# Designing a minibinder for a BUB1 N-terminal domain-containing protein

The target is a BUB1 N-terminal domain-containing protein from Percomorphaceae.

Target sequence: ISYQDPIALFSHVFSKGVGTRTAAFYMAWAQQFEQKSMNEQADVVYQKALENQAQPTDAVLHHYRLEEVSQTSAKADQCAPSPPITTKI

Starting binder sequence: QAASLDPGLKELIIKFFQTIIKNFNPNRIKKAKRLLKEVEKELEAASSSSSSLERRERLRRRRRRLLRILALAKIFRDAFPDFIAELQSSDD

Structure prediction before any mutation:
């Protein structure tokens, strides 16, 4: 197990069904993606938190709104998929 | 199913959260709140003066980062005891 990669740690714990109702778990997980500038993946984690009604839900929504505002200039929420653009093709 | 976690994995995630909590100790939260007030004050001054767009944008990014830090700190400190109890009760 690569404990130097917290993202793998969180993913594995999530697959076991632990922490799925705890906001702190999701926020720590999303923060790891954000620290690596992987904001799309962080957004997926926030969505999972809301879908599973992680407690406290109000705190998740508040933090997610702050994240959404930060990414307003990069809102590619349209039908066109983000071009994967590539550092490597 | 929420199968029991391997005890080694459980310990790792607990230690990871404990490290996060140390980074959000009360003194750092108080400092972040003070810095947020300073940034908001500078943003108000920048809005009423001819400050550059780059400076205003930098201040807005710093404000958002401080707000996210405080929101995260509140989540971790409020939920940490319950999360630890959940991990320990899942297979101990």
């Amino acid at each position: 197990i690569s404990y130097q990669d917290p993202i793998a740690l969180f993913s594995h714990v999530f697959s076991k069904g632990v922490g799925t109702r705890t906001a702190a778990f999701y926020m720590a997980w999303a923060q790891q993606f954000e620290q690596k500038s992987m904001n799309e993946q962080a957004d997926v984690v926030y969505q999972k938190a809301l879908e599973n009604q992680a407690q406290p839900t109000d705190a998740v929504l508040h933090h997610y709104r702050l994240e959404e505002v930060s990414q307003t200039s990069a809102k590619a929420d349209q039908c066109a998929p983000s071009p994967p653009i590539t550092t490597k093709i | 199913q929420a199968a029991s976690l391997d005890p080694g994995l459980k310990e790792l995630i607990i230690k990871f959260f404990q490290t996060i909590i140390k980074n959000f100790n009360p003194n750092r939260i108080k400092k972040a709140k003070r810095l947020l007030k300073e940034v908001e004050k500078e943003l108000e001054a920048a809005s009423s003066s001819s400050s550059s767009l780059e400076r205003r944008e930098r201040l807005r990014r710093r404000r958002r980062r401080l707000l996210r830090i405080l929101a995260l700190a509140k989540i971790f400190r409020d939920a940490f005891p319950d999360f630890i109890a959940e991990l320990q009760s899942s297979d101990d």

Every structure and binding outcome described here is computed, and none is measured.

## I75Q + E86D

In the binder's third helix, I75 rests against target A23, A24, M27 and A59, while E86 grazes V18, G19 and T22. What happens with a polar side chain at 75 and a shorter acid at 86?

Result: The pair is predicted to bind worse, so the starting sequence remains the working design. No reliable binding arrangement emerges. Glutamine probably suits this nonpolar patch poorly, though the two replacements are not separated.

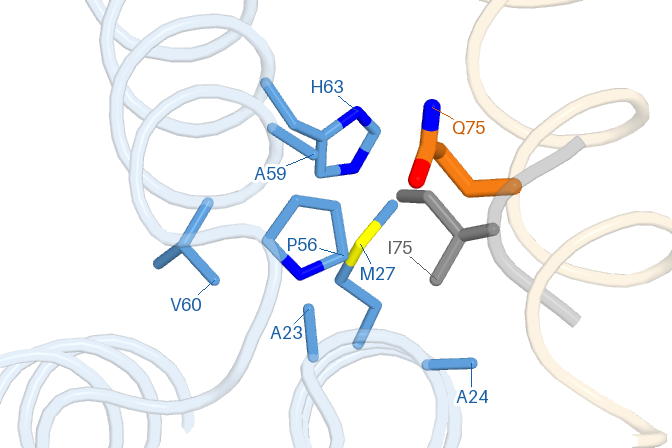
Binder I75Q near target A23, A24, M27 and A59, with the old side chain gray, the new one orange and target residues blue. These views use one predicted model apiece and draw its polar contacts as dashes; some don't hold up in repeat predictions, and the text doesn't count them.

## F83L

Farther along that helix, binder F83 lies against target G19, T22 and F25. How does leucine compare with the aromatic ring?

Result: F83L is predicted to boost binding and enters the working design. L83 keeps only target T22. The binder shifts, bringing its F80 onto target A24 and A28 while giving up some first-helix contacts. The smaller side chain may let the third helix settle more favorably.

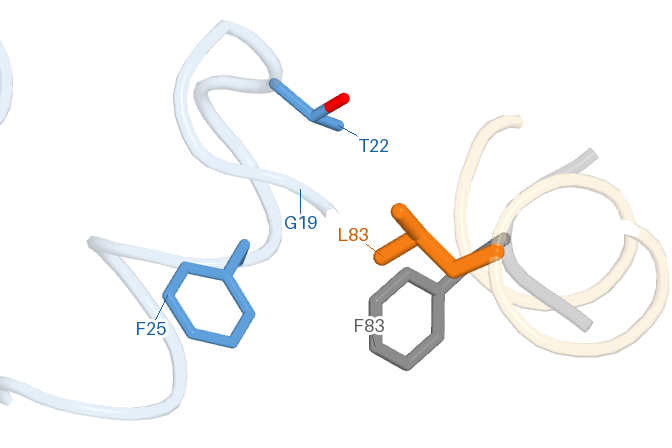
F83L beside target G19, T22 and F25, with the old binder laid onto the new pose.

## R58Y + E86Q

Neither R58 nor E86, both in the binder's third helix, now has a lasting contact with the target. Does removing their charges matter?

Result: The pair is predicted to be neutral and is left out. Y58 and Q86 also stay clear of the interface, which likely explains the indifference.

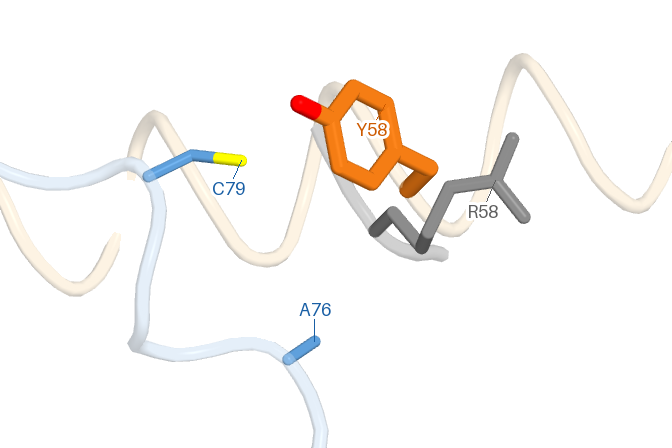
R58Y, with target A76 and C79.

## Q1S

Q1 begins the binder's opening loop and has no regular partner on the target. What does a small serine do there?

Result: This design comes out far ahead in the prediction and becomes the working design. The backbone of S1 hydrogen-bonds to that of target K16. As the binder shifts, its L5 gains target V13 and its F16 leaves target L9. Because the bond uses backbone atoms, serine probably helps by letting the loop lie close.

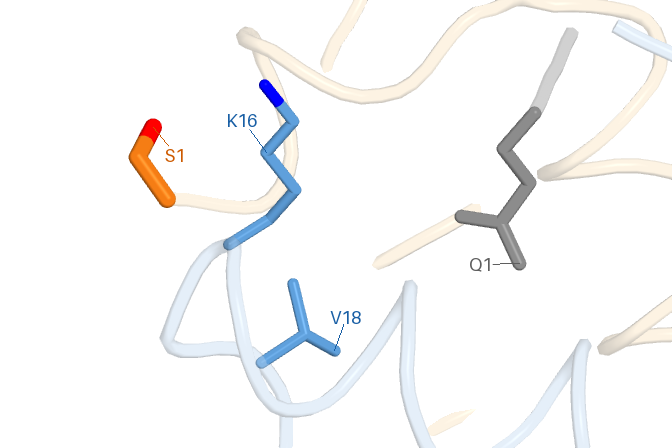
Q1S near target K16 and V18, with the old binder laid onto the new pose.

## A2K

Next in the loop, binder A2 just brushes target V18. How does a long, positive lysine fare?

Result: A2K is predicted to diminish binding and is dropped. K2 only skims target K16 and V18, and the binder moves, losing both the S1 backbone bond and the contact of L5 with target V13. Lysine's bulk, or its charge near target K16, may unseat the loop.

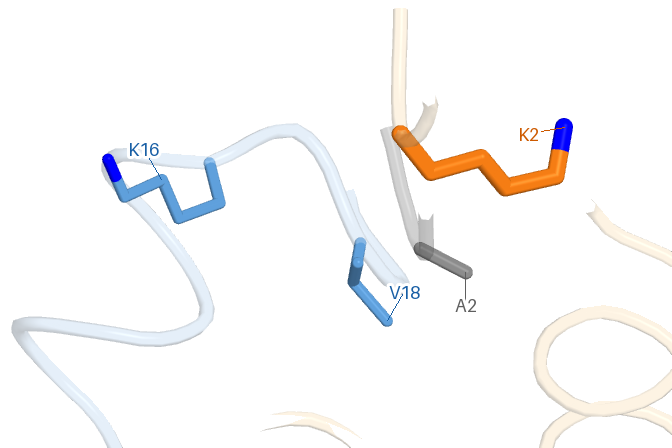
A2K beside target K16 and V18.

## F16V + A71I

In the binder's first helix, F16 touches target P6, F10 and Q32. In the third, A71 makes no consistent contact. What follows from shrinking one and enlarging the other?

Result: The pair is superior by the score, and both replacements are carried forward. V16 retains only target F10, I71 reaches target H62, and binder I75 adds target P56. Isoleucine may fill space that alanine leaves empty, but either replacement could account for the gain.

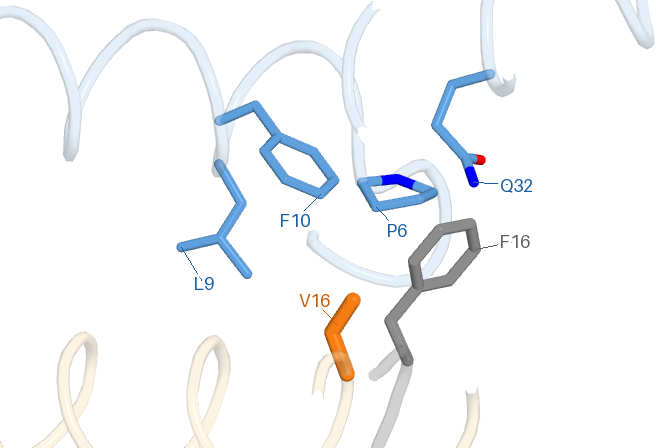
F16V among target P6, L9, F10 and Q32.

## F17Y + E57K

Binder F17, in the first helix, sits against target F25, and E57, in the third, lightly touches target S73. What do an added hydroxyl and a reversed charge bring?

Result: Predicted binding is about the same, and the working design stands. K57 forms a salt bridge with target D77, while Y17 only grazes target F10 and F25. The new charge pair may offset looser packing, or both effects may be small.

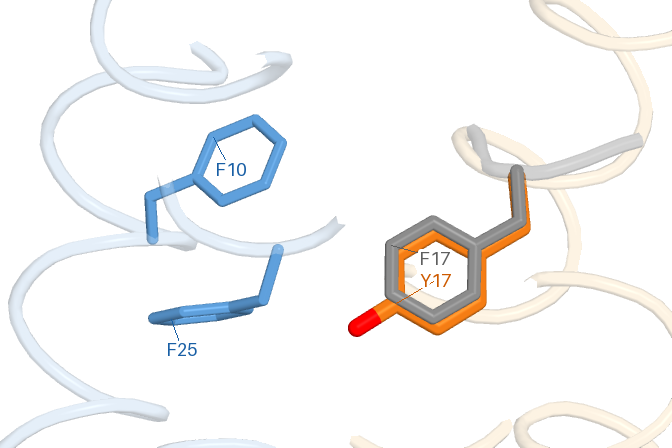
F17Y near target F10 and F25.

## R68S + F76T

In the binder's third helix, R68 lies along target H63 and forms a salt bridge with E67, while F76 covers target A24, M27 and A28. Can small polar residues serve here?

Result: This design is predicted to bind far worse and is discarded. The model cannot place it on the target with confidence. Losing a salt bridge and a broad nonpolar surface together is a plausible cause, with each one's share unknown.

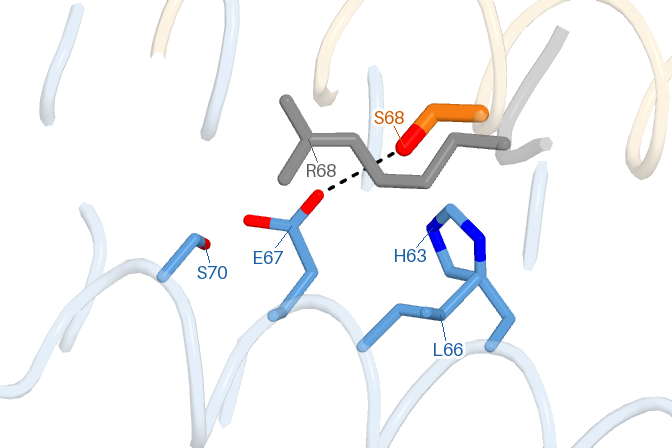
R68S, with target H63, L66, E67 and S70.

## I69Y + F76L

Binder I69, also in the third helix, has no persistent target contact, whereas F76 still spans target A24, M27 and A28. What about tyrosine at 69 and leucine at 76?

Result: Together they are predicted to be beneficial, and both join the working design. Y69 stays off the target and L76 keeps only A24. Binder V16 and I20 gain target P6 and F10 respectively, and R68 hydrogen-bonds to target Y46, although L72 leaves target H63. A smaller but still nonpolar residue at 76 may let its neighbors fit better; an indirect effect of Y69 is also possible.

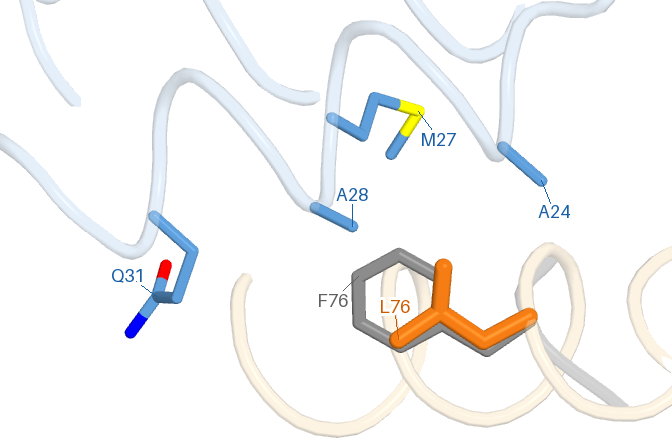
F76L beside target A24, M27, A28 and Q31.

## I20V + R65K

Binder I20, in the first helix, contacts target F10, while R65, in the third, lacks a stable partner. Do two conservative replacements register?

Result: The design comes out behind in the prediction and is not kept. V20 meets target A28 instead of F10, and K65 stays unengaged. A few contacts appear elsewhere, but binder L72, I75 and F80 lose target Q31, P56 and A28 respectively. Valine may be too short to preserve the fit against F10.

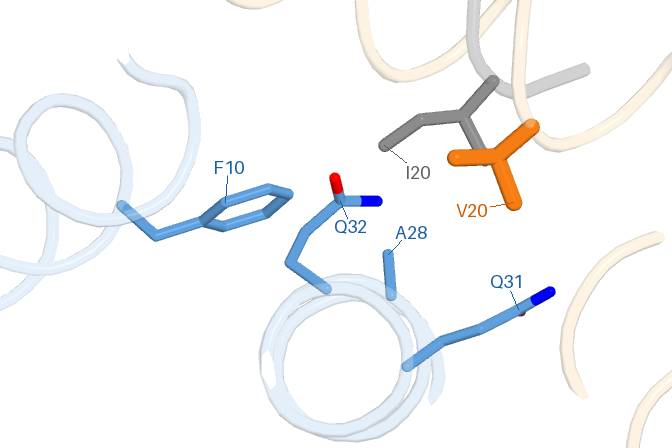
I20V among target F10, A28, Q31 and Q32.

## L9I + L67E

The binder's L9, in its first helix, leans on target H12, and its L67, in the third, scarcely reaches target L66. What changes with isoleucine and glutamate?

Result: The score barely moves, so neither is adopted. Binder I9 keeps H12 and adds target L9, while binder E67 remains at the fringe of target L66. Position 9 stays nonpolar, and 67 probably has little to lose.

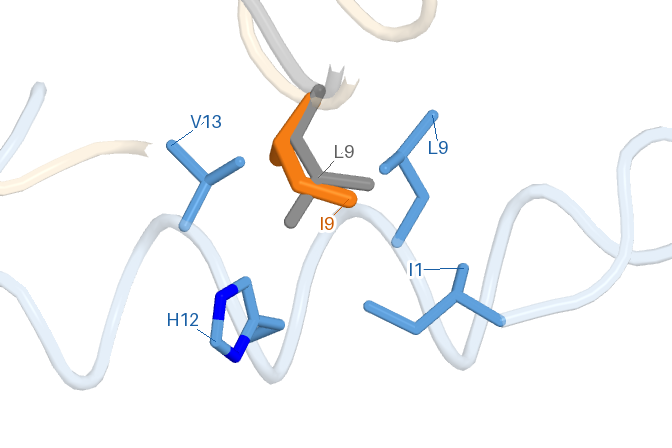
Binder L9I near target I1, L9, H12 and V13, with the old binder laid onto the new pose.

## K31R

K31 sits in the binder's second helix, without a sustained target contact. Does arginine behave differently?

Result: K31R is predicted to be neutral and is set aside. R31 keeps the charge and likewise makes no lasting contact, so little seems to change for the target.

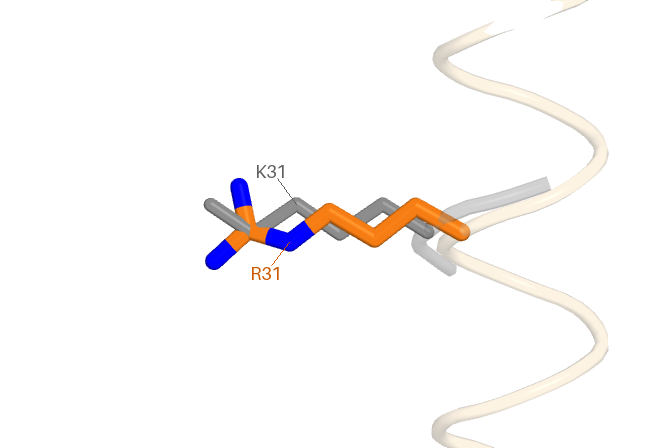
K31R, with no target residue close enough to be drawn.

## K31R + L83F

Binder K31 is off the interface, and L83 touches target T22. What if arginine at 31 accompanies a return to phenylalanine at 83?

Result: The combination is inferior by the score, and the working design keeps K31 and L83. R31 stays unengaged, and F83 only skims target G19, T22 and F25. Binder F17 and I20 gain contacts, but I13 loses target V13, I75 loses P56, and R68 loses its bond to the H63 backbone. Since K31R alone is neutral, the ring likely causes the decline, in agreement with F83L.

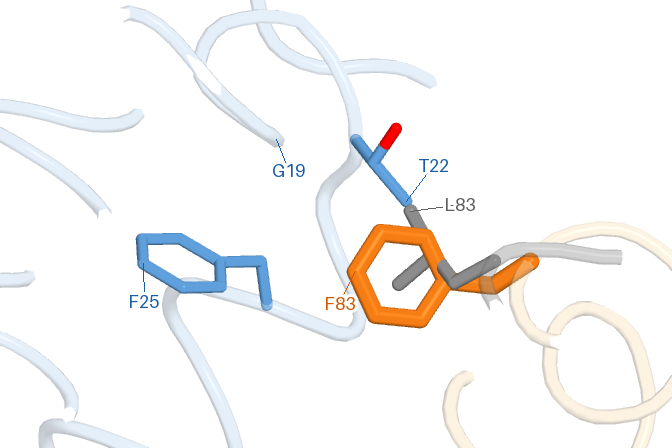
L83F beside target G19, T22 and F25.

## L12Q

In the binder's first helix, L12 nestles against target Y3 and L9. How is a polar amide received?

Result: Predicted binding holds level, and L12 stays. Q12 hydrogen-bonds to the backbone of target I1 and Y3 and touches S2 and L9. These bonds may merely compensate for leucine's nonpolar contact.

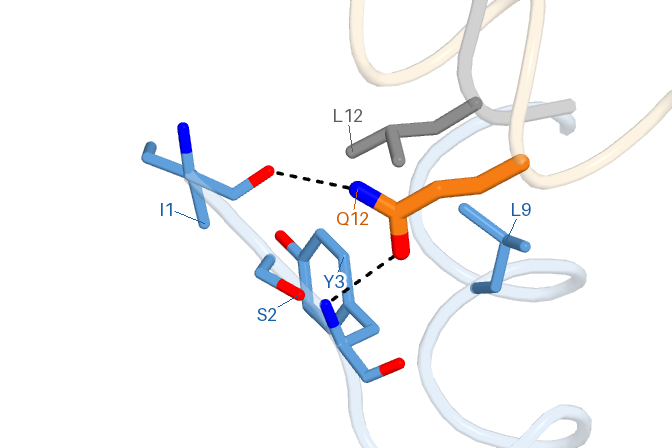
L12Q near target I1, S2, Y3 and L9.

## I71V + I75L

Binder I71 contacts target H62 and H63, and I75 fits among target A23, A24, M27, P56 and A59. Are closely related side chains interchangeable here?

Result: The pair is predicted to be strongly deleterious and is rejected. V71 loses H62 and L75 loses A23. Binder R64 gains a hydrogen bond to target S73, but L5, I13 and V16 lose target V13, F10 and P6 respectively. Small shape changes may disturb the seating of the whole binder, though neither replacement is tested alone.

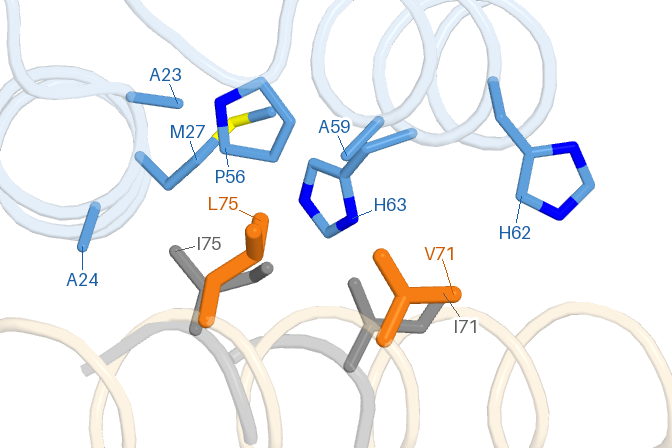
I75L and I71V, with target A23, A24, M27, P56, A59, H62 and H63.

## L12R + D92N

Binder L12 meets target Y3 and L9, while D92, at the end of the chain, is free of the target. What comes of adding a positive charge and removing a negative one?

Result: The design is neither ahead nor behind in the prediction and is not retained. R12 keeps both partners, N92 stays free, and binder L83 loses target T22. Like glutamine, arginine may have enough hydrocarbon stem to stand in for leucine.

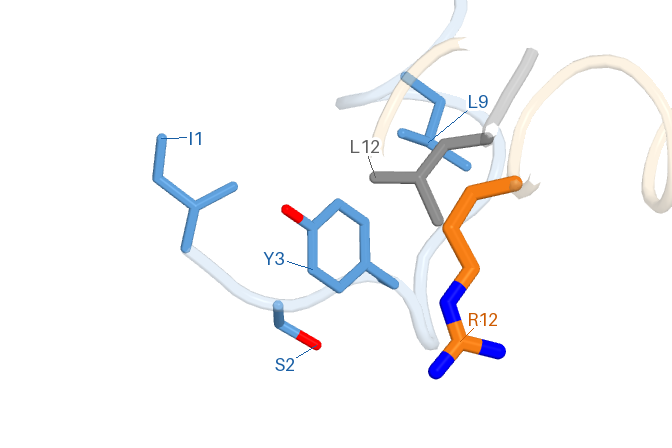
L12R beside target I1, S2, Y3 and L9.

## R65K

Binder R65 has no enduring contact with the target. What does lysine do here on its own?

Result: R65K is predicted to be neutral, leaving the working design as it is. K65 also finds no partner, and binder R64 loses target V69. This points to I20V as the likely cause of the decline with I20V + R65K.

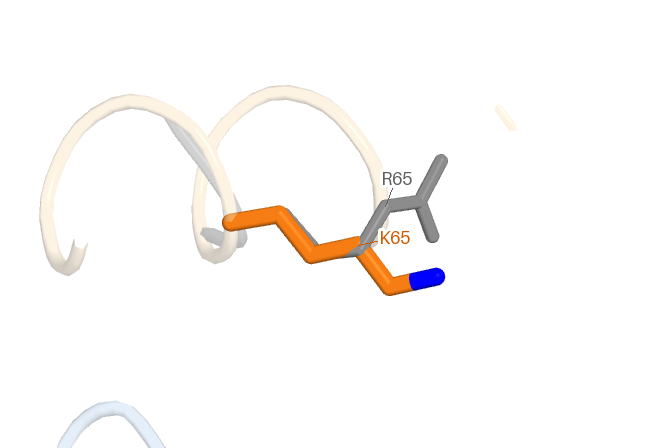
R65K, with no target residue near enough to be drawn.

## L5I + R68M

In the binder's opening loop, L5 touches target V13, K16 and V18. Binder R68 now forms a salt bridge with target E34, hydrogen-bonds to Y46 and H63, and lies along H63, L66 and E67. How do isoleucine and methionine compare?

Result: Predicted binding is sharply diminished, and both are declined. No dependable model of the complex is found. Methionine cannot reproduce arginine's salt bridge or side-chain hydrogen bonds, a likely cause, although I5 may also disturb the loop.

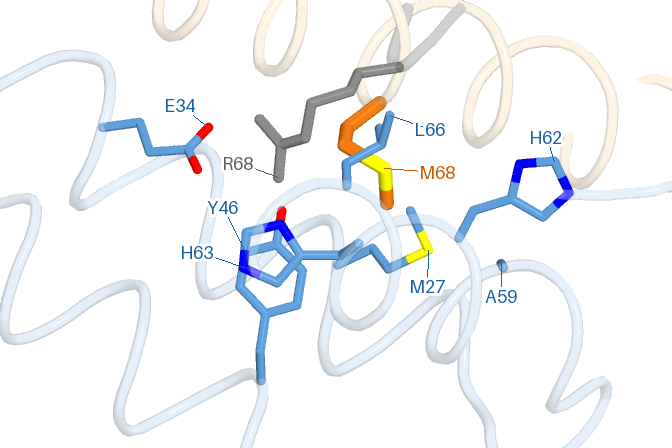
R68M among target M27, E34, Y46, A59, H62, H63 and L66.

## What this target wants from a binder

The best design carries Q1S + F16V + I69Y + A71I + F76L + F83L. It is predicted to bind far better than the start, with a confidently modelled interface.

Final binder sequence: SAASLDPGLKELIIKVFQTIIKNFNPNRIKKAKRLLKEVEKELEAASSSSSSLERRERLRRRRRRLLRYLILAKILRDAFPDLIAELQSSDD

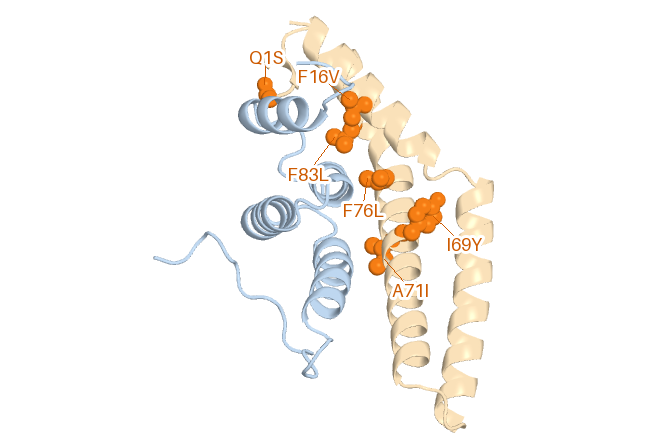
The whole final complex, with the target pale blue, the binder pale orange and side chains that differ from the start as orange spheres.

In the binder's third helix, the predictions favor isoleucine at 75, against the nonpolar patch around target A24 and M27, and at 71, against target H62 and H63. Binder L72, L76 and F80 extend this surface, and leucine is preferred to phenylalanine at 83. They also favor arginine at 68, where it reaches target E34, Y46 and H63. Every design replacing I75 or R68 falls behind, though always with a second replacement present.

In the first helix, the predictions favor nonpolar side chains around target F10, supplied by binder I13, V16, F17 and I20. In the opening loop, they favor serine at 1, whose backbone bonds to target K16, with L5 against target V13 and V18. Binder position 12 tolerates long polar side chains, and the replacements at 31, 58 and 65 appear to matter little.

The predictions argue against lysine at binder position 2, a ring at 83 and probably a shorter side chain at 20. They also suggest avoiding polar residues at 75 and 76 or an uncharged one at 68.